# Minibinder substitutions against a Thiohalobacter DUF302 domain-containing protein

The target is a DUF302 domain-containing protein from Thiohalobacter.

Target sequence: MDDDITSVKDSFVSALEGRNYTIVNILDVQRALENRGIEAEPIVLVEFINLSKAYLVTTSDKRFELFAPLRAAIFGEQDGVRLLILRPKFIGDTLGQEHLSDPARAVLKEFDRDLRDVAETVRNGGF

Starting binder sequence: MSEEEKRLSVGNVTVYADEEGNIRIKTSGGANPALALVLALIFVELISEDPETVAYVYRLASKFAEKNSGEAFRLVDIKR

Folding the sequences together gives this model.
Amino acid sequence: MDDDITSVKDSFVSALEGRNYTIVNILDVQRALENRGIEAEPIVLVEFINLSKAYLVTTSDKRFELFAPLRAAIFGEQDGVRLLILRPKFIGDTLGQEHLSDPARAVLKEFDRDLRDVAETVRNGGF
Amino acid sequence: MSEEEKRLSVGNVTVYADEEGNIRIKTSGGANPALALVLALIFVELISEDPETVAYVYRLASKFAEKNSGEAFRLVDIKR
């Protein structure tokens, strides 16, 4: 794993854990490809969740289980690192939130706000 | 018989391999391309276990986000 990618991944993970998210999985896709003899540019996938809050959402509307855990990708680029985060707001807008309880709706907003704040933390992490 | 499309309903999303094995995503009937990409991410990662296809779909999502950041994806570029 590239040093710049490792630094961004560590910052992203630290910011998530500081907001009570648990890391479910980290997948080094470049390594997986290279193990198959395929040269690849760096991609690291990060899956994460706040389980108790996600449970509020999925017990309100089970369709949201398909989109758990929350997902991000970190790409190595020629001149830097790219962080791509799937937005909880998009999931809520797509499925509709009319069947969610008020607490579940608040959780979706909180998830999306948290990921905005995490992204800013990573962007501001000394670079 | 045309296989193309009795899929004139709103929101149809098709993920398929073309004759050369490339994964393609098509939308019709007003389907949301962002939703298509999100579903592709979920299915490829969970089902295929093919890291080449996973890498392809995630890179496609990255390119989509360059033009459409703030819809389905939040994109952050961090310079050296």

Every structure and outcome here is predicted, and none rests on a binding measurement.

## Strand 4, helix 2 and their surroundings

L75K leaves predicted binding about level with the starting binder, the initial reference. Lysine lies against target R82 and L84 as leucine does, its long aliphatic stem apparently standing in despite the like charge near R82.

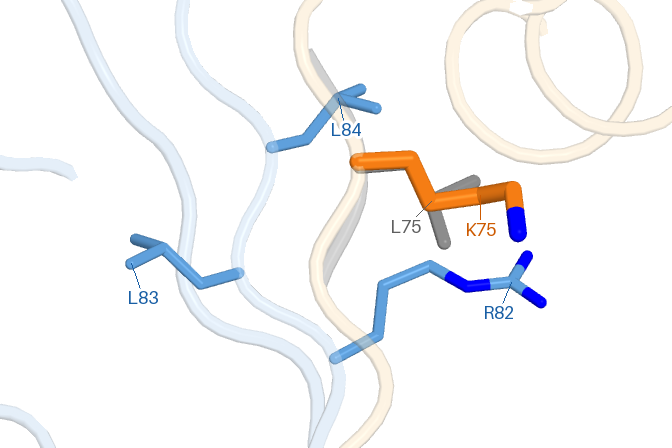
L75K beside target R82, L83 and L84, with the old side chain gray, the new one orange and target residues blue. Throughout, dashed lines are the polar contacts of just the one model drawn; the discussion ignores those that don't recur across predictions.

R59E/G70K is a far poorer predicted binder, with no reliable pose. In the reference, binder R59 hydrogen-bonds to the backbone of target E41 and rests on target F75, while the backbone of binder G70 bonds to target R87. Glutamate cannot donate arginine's hydrogen bond, and lysine may strain a loop shaped by glycine; either could be responsible.

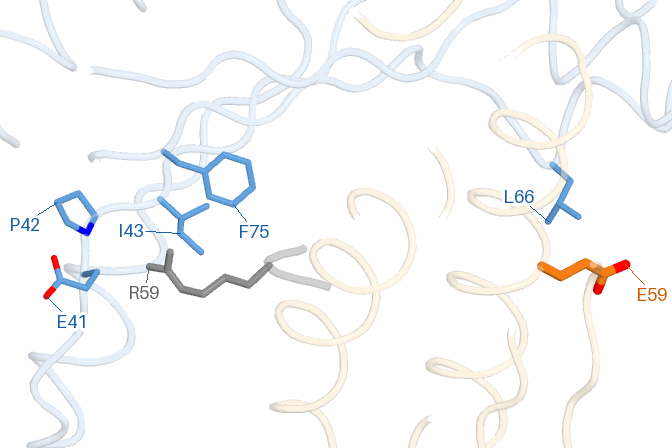
R59E laid onto the reference pose, near target E41, P42 and F75.

For E45I/L75D, predicted binding is much weaker and the placement uncertain. Isoleucine cannot keep the salt bridge from binder E45 to target R71, and aspartate offers little nonpolar surface to target L84. The two effects cannot be separated.

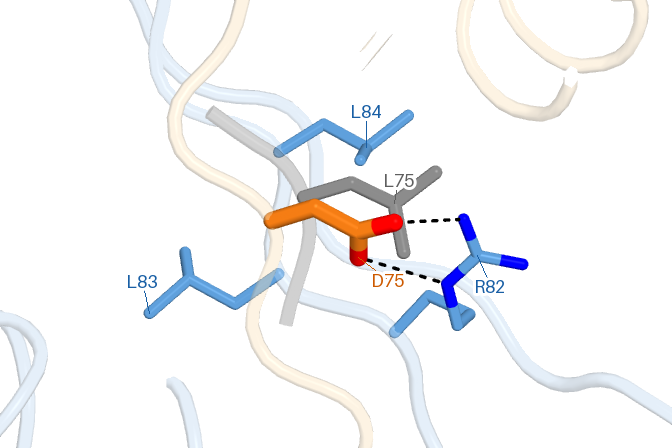
L75D with target R82, L83 and L84.

D50H is computed to be roughly neutral. The salt bridge to target R36 gives way to a glancing contact, so it appears dispensable. Binder L8 also gains target F67, while binder E52 loses target L33.

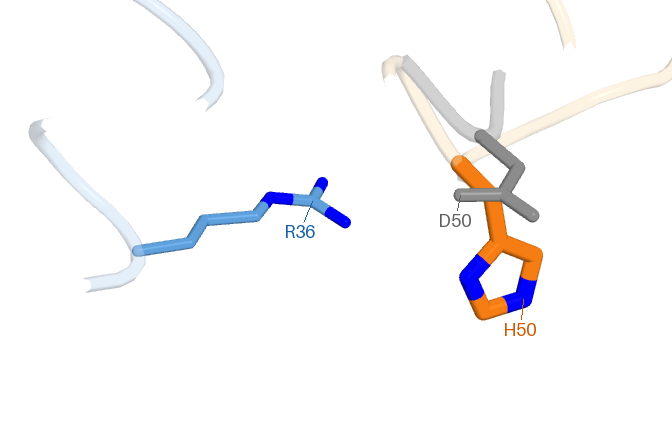
D50H next to target R36.

E66P/L75F is computed to be strongly unfavorable and yields no dependable pose. Phenylalanine replaces the leucine against target R82 and L84. Proline removes the salt bridge from binder E66 to target R82 and may disrupt helix 2, a plausible but untested cause.

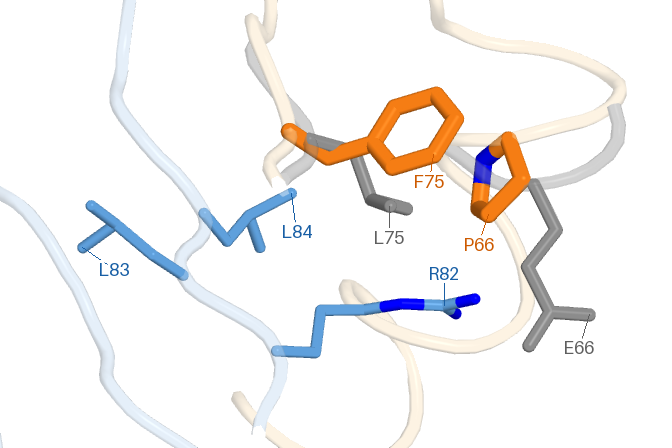
E66P/L75F near target R82, L83 and L84.

Predicted binding hardly changes with L75R. Like lysine, arginine keeps the packing on target R82 and L84 while placing a positive charge near R82. Added contacts from binder L8, L39 and V76 bring no net benefit.

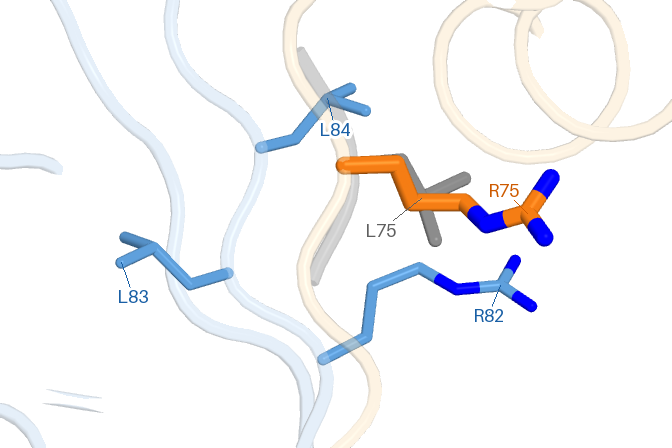
L75R alongside target R82, L83 and L84.

E52T/R80Y is about as good a predicted binder as the reference. Threonine only grazes target L33 and I38, where glutamate packed on L33. Tyrosine rests on target G80, giving up the packing and backbone bond to target D79. These peripheral contacts seem adaptable.

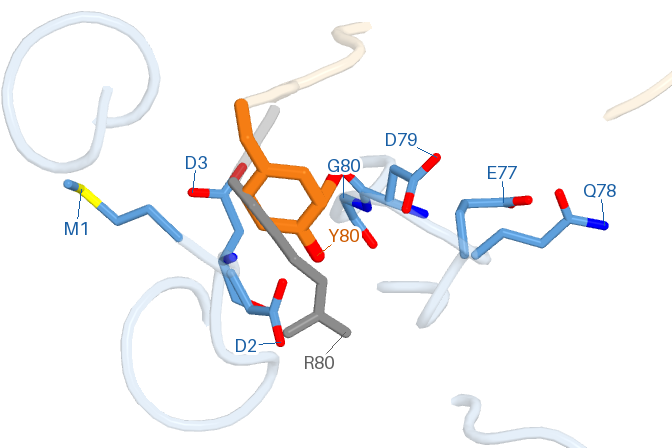
R80Y near target Q78, D79 and G80.

## Helix 1 and the flanking contacts

L46K is computed to be favorable and becomes the reference. Leucine makes no consistent target contact here, whereas lysine hydrogen-bonds to the backbone of target E65, L66 and A68. Its amino group suits a cluster of carbonyl oxygens, which probably outweighs repulsion from target R71. Binder L8 and V10 also gain packing on target L66 and F67, respectively.

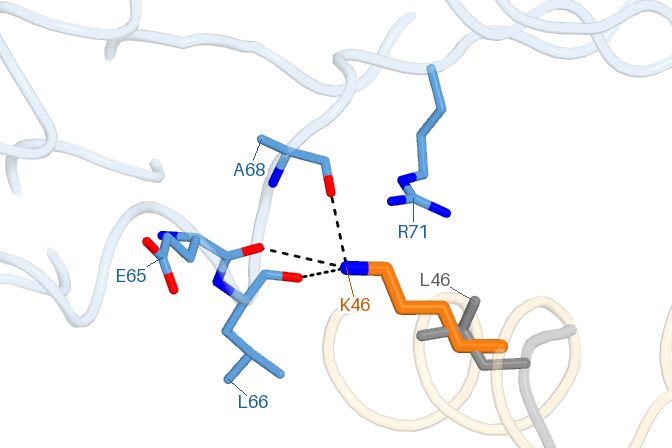
L46K among target E65, L66, A68 and R71.

Predicted binding is much weaker with A65D/D77N. Binder A65 brushes target L84, but aspartate finds no stable partner, and a charge beside that nonpolar residue may be costly. Asparagine reduces the salt bridge with target R82 to a hydrogen bond. Contacts along helix 2 shift too, with binder Y58 losing target F75.

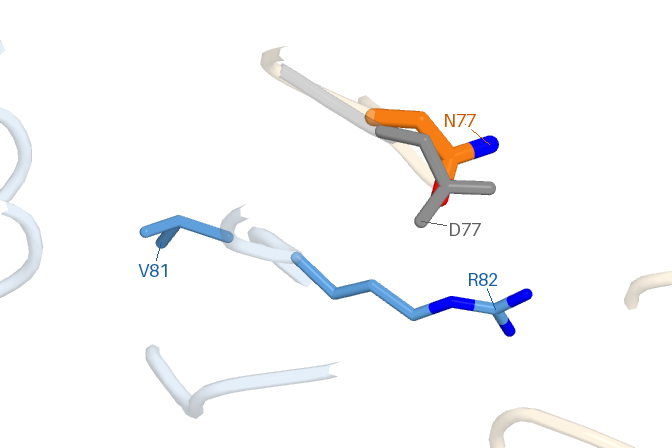
D77N beside target V81 and R82.

P51R/Y58F is a much poorer predicted binder, and its pose is unresolved. In the reference, binder P51 fits against target A32, L33 and R36, and binder Y58 lies on target L45, A73 and F75. Arginine brings bulk and like charge toward R36, while phenylalanine keeps the ring but drops the hydroxyl. Neither is tested alone.

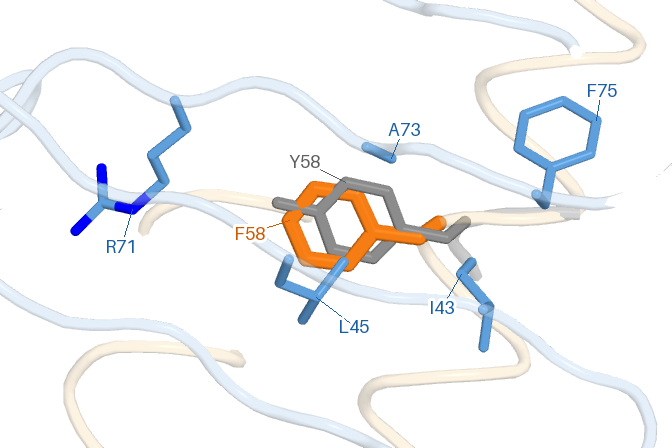
Y58F with target L45, R71, A73 and F75.

With L35I/G70Y, predicted binding is weaker. Isoleucine retains leucine's packing on target F90 and T94, but tyrosine makes no lasting contact and the backbone bond to target R87 disappears. Binder V10 also loses target F67. The loop may need glycine's flexibility, although the β-branched isoleucine could also unsettle helix 1.

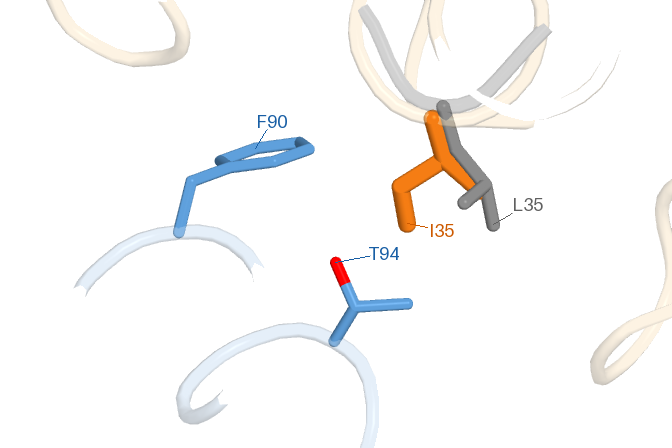
L35I against target F90 and T94.

## Strand 1 and the approach to strand 4

V10A is computed to be unfavorable. Valine packs on target F67, which alanine seems too short to reach, and binder L8 moves from target L66 to T94. This single substitution suggests that nonpolar coverage of the L66 and F67 patch matters.

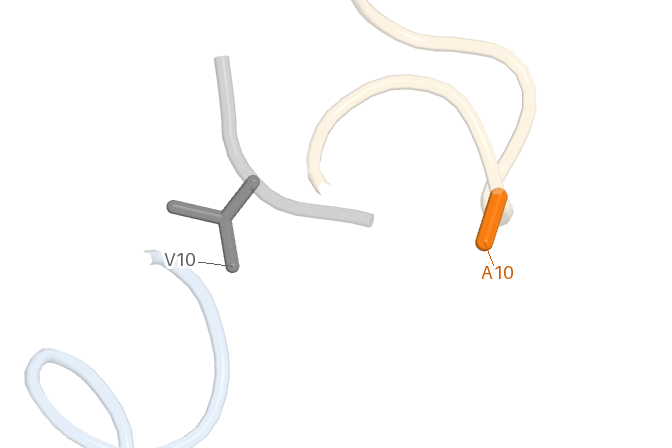
V10A with the old binder laid onto the new pose and no target residue near enough to draw.

A72M makes a far poorer predicted binder. Methionine keeps both the backbone bond to target R87 and the packing on target F90, so its own contacts do not explain the result. Elsewhere, binder V10 loses target F67, binder L35 loses target F90, and binder K46 loses its bond to target E65. The larger side chain may push neighboring parts out of position.

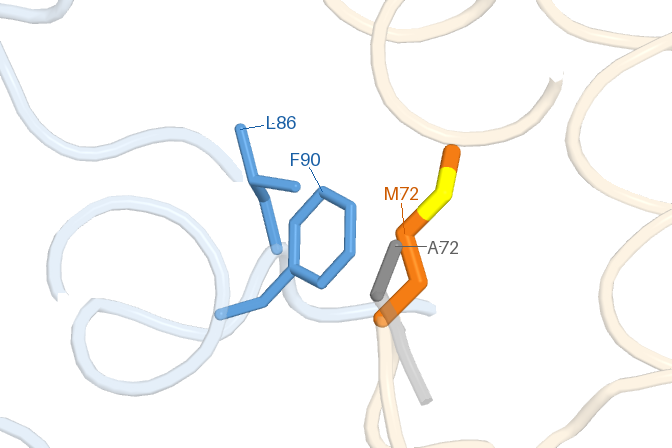
A72M beside target L86 and F90.

P51K/F73L is computed to be highly unfavorable. Lysine touches target L27 and L33, abandoning proline's contacts with target A32 and R36. Leucine still meets target L84 and L86, but has less surface than phenylalanine. Binder V10 and L35 lose target F67 and T94, respectively. Both candidates with a positive residue at binder position 51 fare badly, though each has a second substitution.

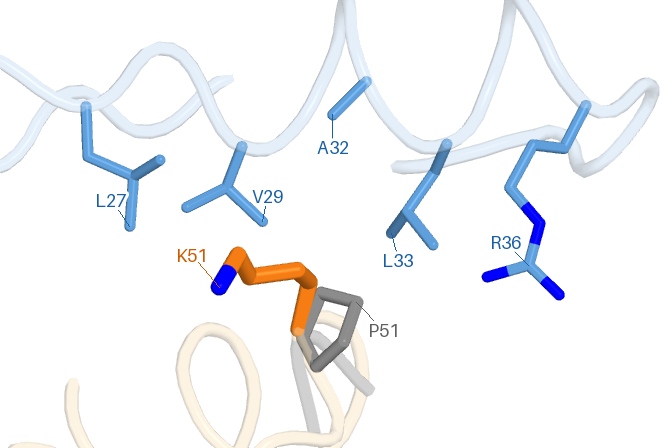
P51K near target L27, A32, L33 and R36.

## Strand 4 and the neighboring loops and helices

L75Y has no appreciable effect on predicted binding. Tyrosine preserves the packing on target R82 and L84. Since an aromatic ring fits here, proline becomes the likelier source of the trouble in E66P/L75F.

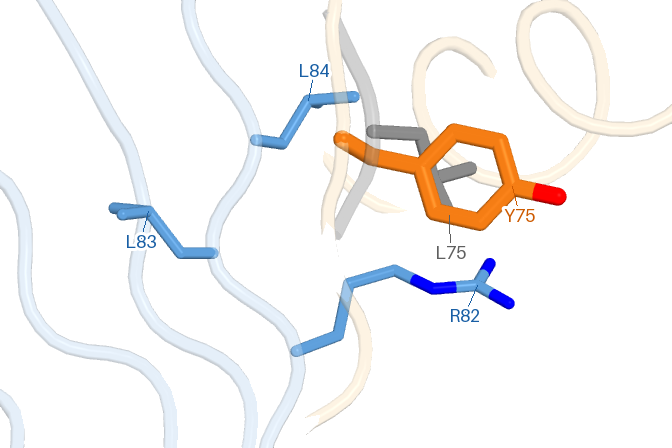
L75Y against target R82, L83 and L84.

Predicted binding is stronger with G11N/R74F, which becomes the reference and carries L46K forward. Asparagine adds a hydrogen bond to the backbone of target T94, where glycine had no steady contact. Phenylalanine gives up the salt bridge to target D112 but removes the like charge near target R87. It keeps the backbone bond to target I85 and packs on target I85, R87, D112, L115 and R116. This site, lined by aliphatic residues and arginine stems, plausibly suits a ring, though either substitution could supply the gain.

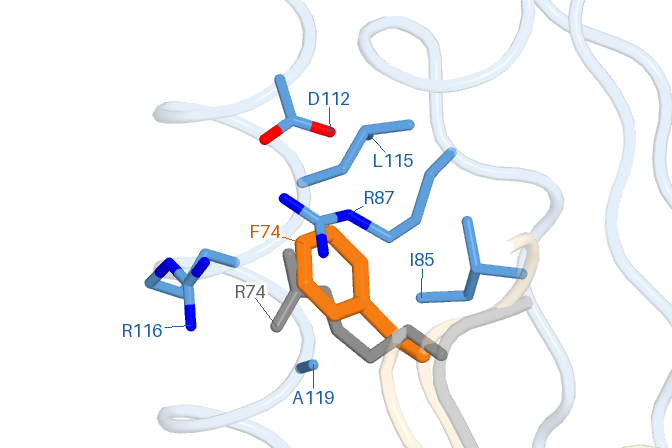
R74F surrounded by target I85, R87, D112, L115 and R116.

L35I/E66R is a poorer predicted binder. Isoleucine again keeps target F90 and T94, while arginine turns the salt bridge with target R82 into a like-charge encounter. Repulsion is a reasonable explanation, but both L35I candidates also lose the contact between binder V10 and target F67, so isoleucine may contribute.

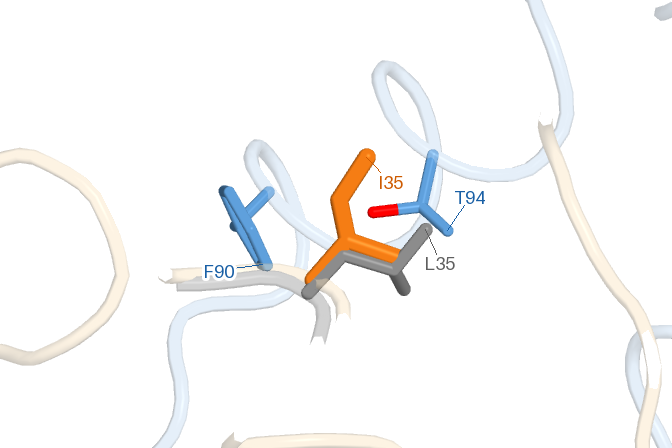
L35I next to target F90 and T94.

D77I/I78L leaves predicted binding essentially unchanged, and the reference stays. Isoleucine trades the salt bridge to target R82 for packing on it. Leucine keeps target V8 and the backbone bond to target V81, and also reaches target R123, G126 and F127. Binder E66 and L75 stop packing on R82, so gains and losses may cancel.

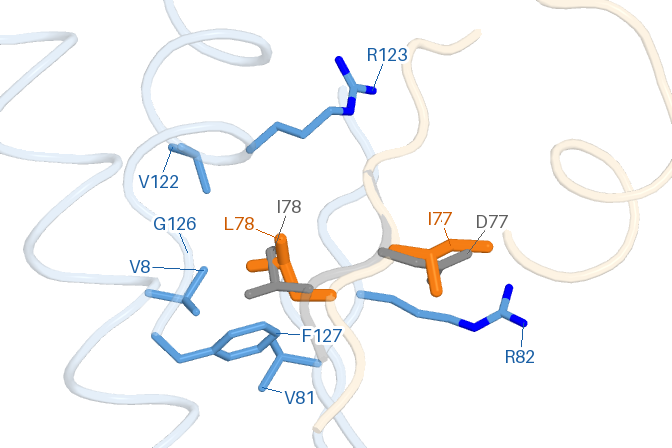
D77I/I78L with target V8, V81, R82, R123 and F127.

## What the target wants from a binder

The best design overall is G11N/L46K/R74F, a far better predicted binder than the start, with a confidently modelled interface.

Final binder sequence: MSEEEKRLSVNNVTVYADEEGNIRIKTSGGANPALALVLALIFVEKISEDPETVAYVYRLASKFAEKNSGEAFFLVDIKR

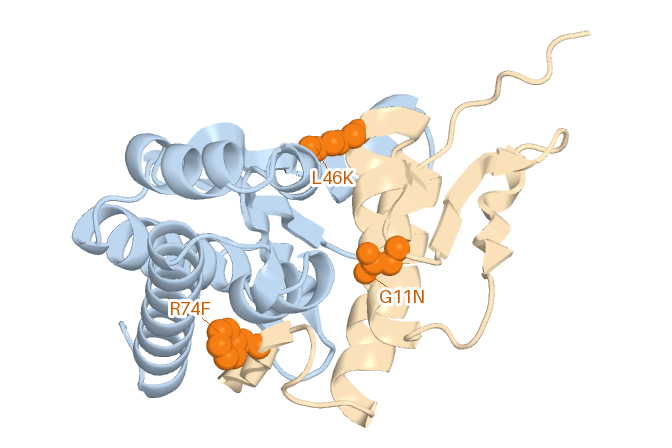
The whole final complex, with the target pale blue, the binder pale orange and the side chains changed from the start as orange spheres.

The predictions favor a binder that pairs its backbone with the target's strand and covers the adjoining nonpolar surface. Binder A72, F74, V76 and I78 bond to the backbone of target R87, I85, L83 and V81, respectively. Binder L8, V10, L35, V38, L39, I42 and F73 supply hydrophobic side chains across target L66, F67, L84, L86 and F90, while binder Y58 covers target L45, A73 and F75. Many of these positions are never varied alone, so their roles are inferred from structure.

The clearest preference is lysine at binder position 46, donating hydrogen bonds to the target backbone. Asparagine at 11 and phenylalanine at 74 are favored as a pair. Binder position 10 needs more nonpolar reach than alanine, and 72 appears to need a small residue. Position 75 accepts leucine, lysine, arginine or tyrosine, and the salt bridges from binder D50 and D77 can be traded without a net predicted cost.

The predictions argue against V10A and A72M directly. Paired substitutions suggest, less certainly, keeping binder G70, P51 and L35, the acids E45 and E66 facing target R71 and R82, and the donor R59. They also caution against aspartate beside target L84, proline within helix 2 and shrinking binder F73.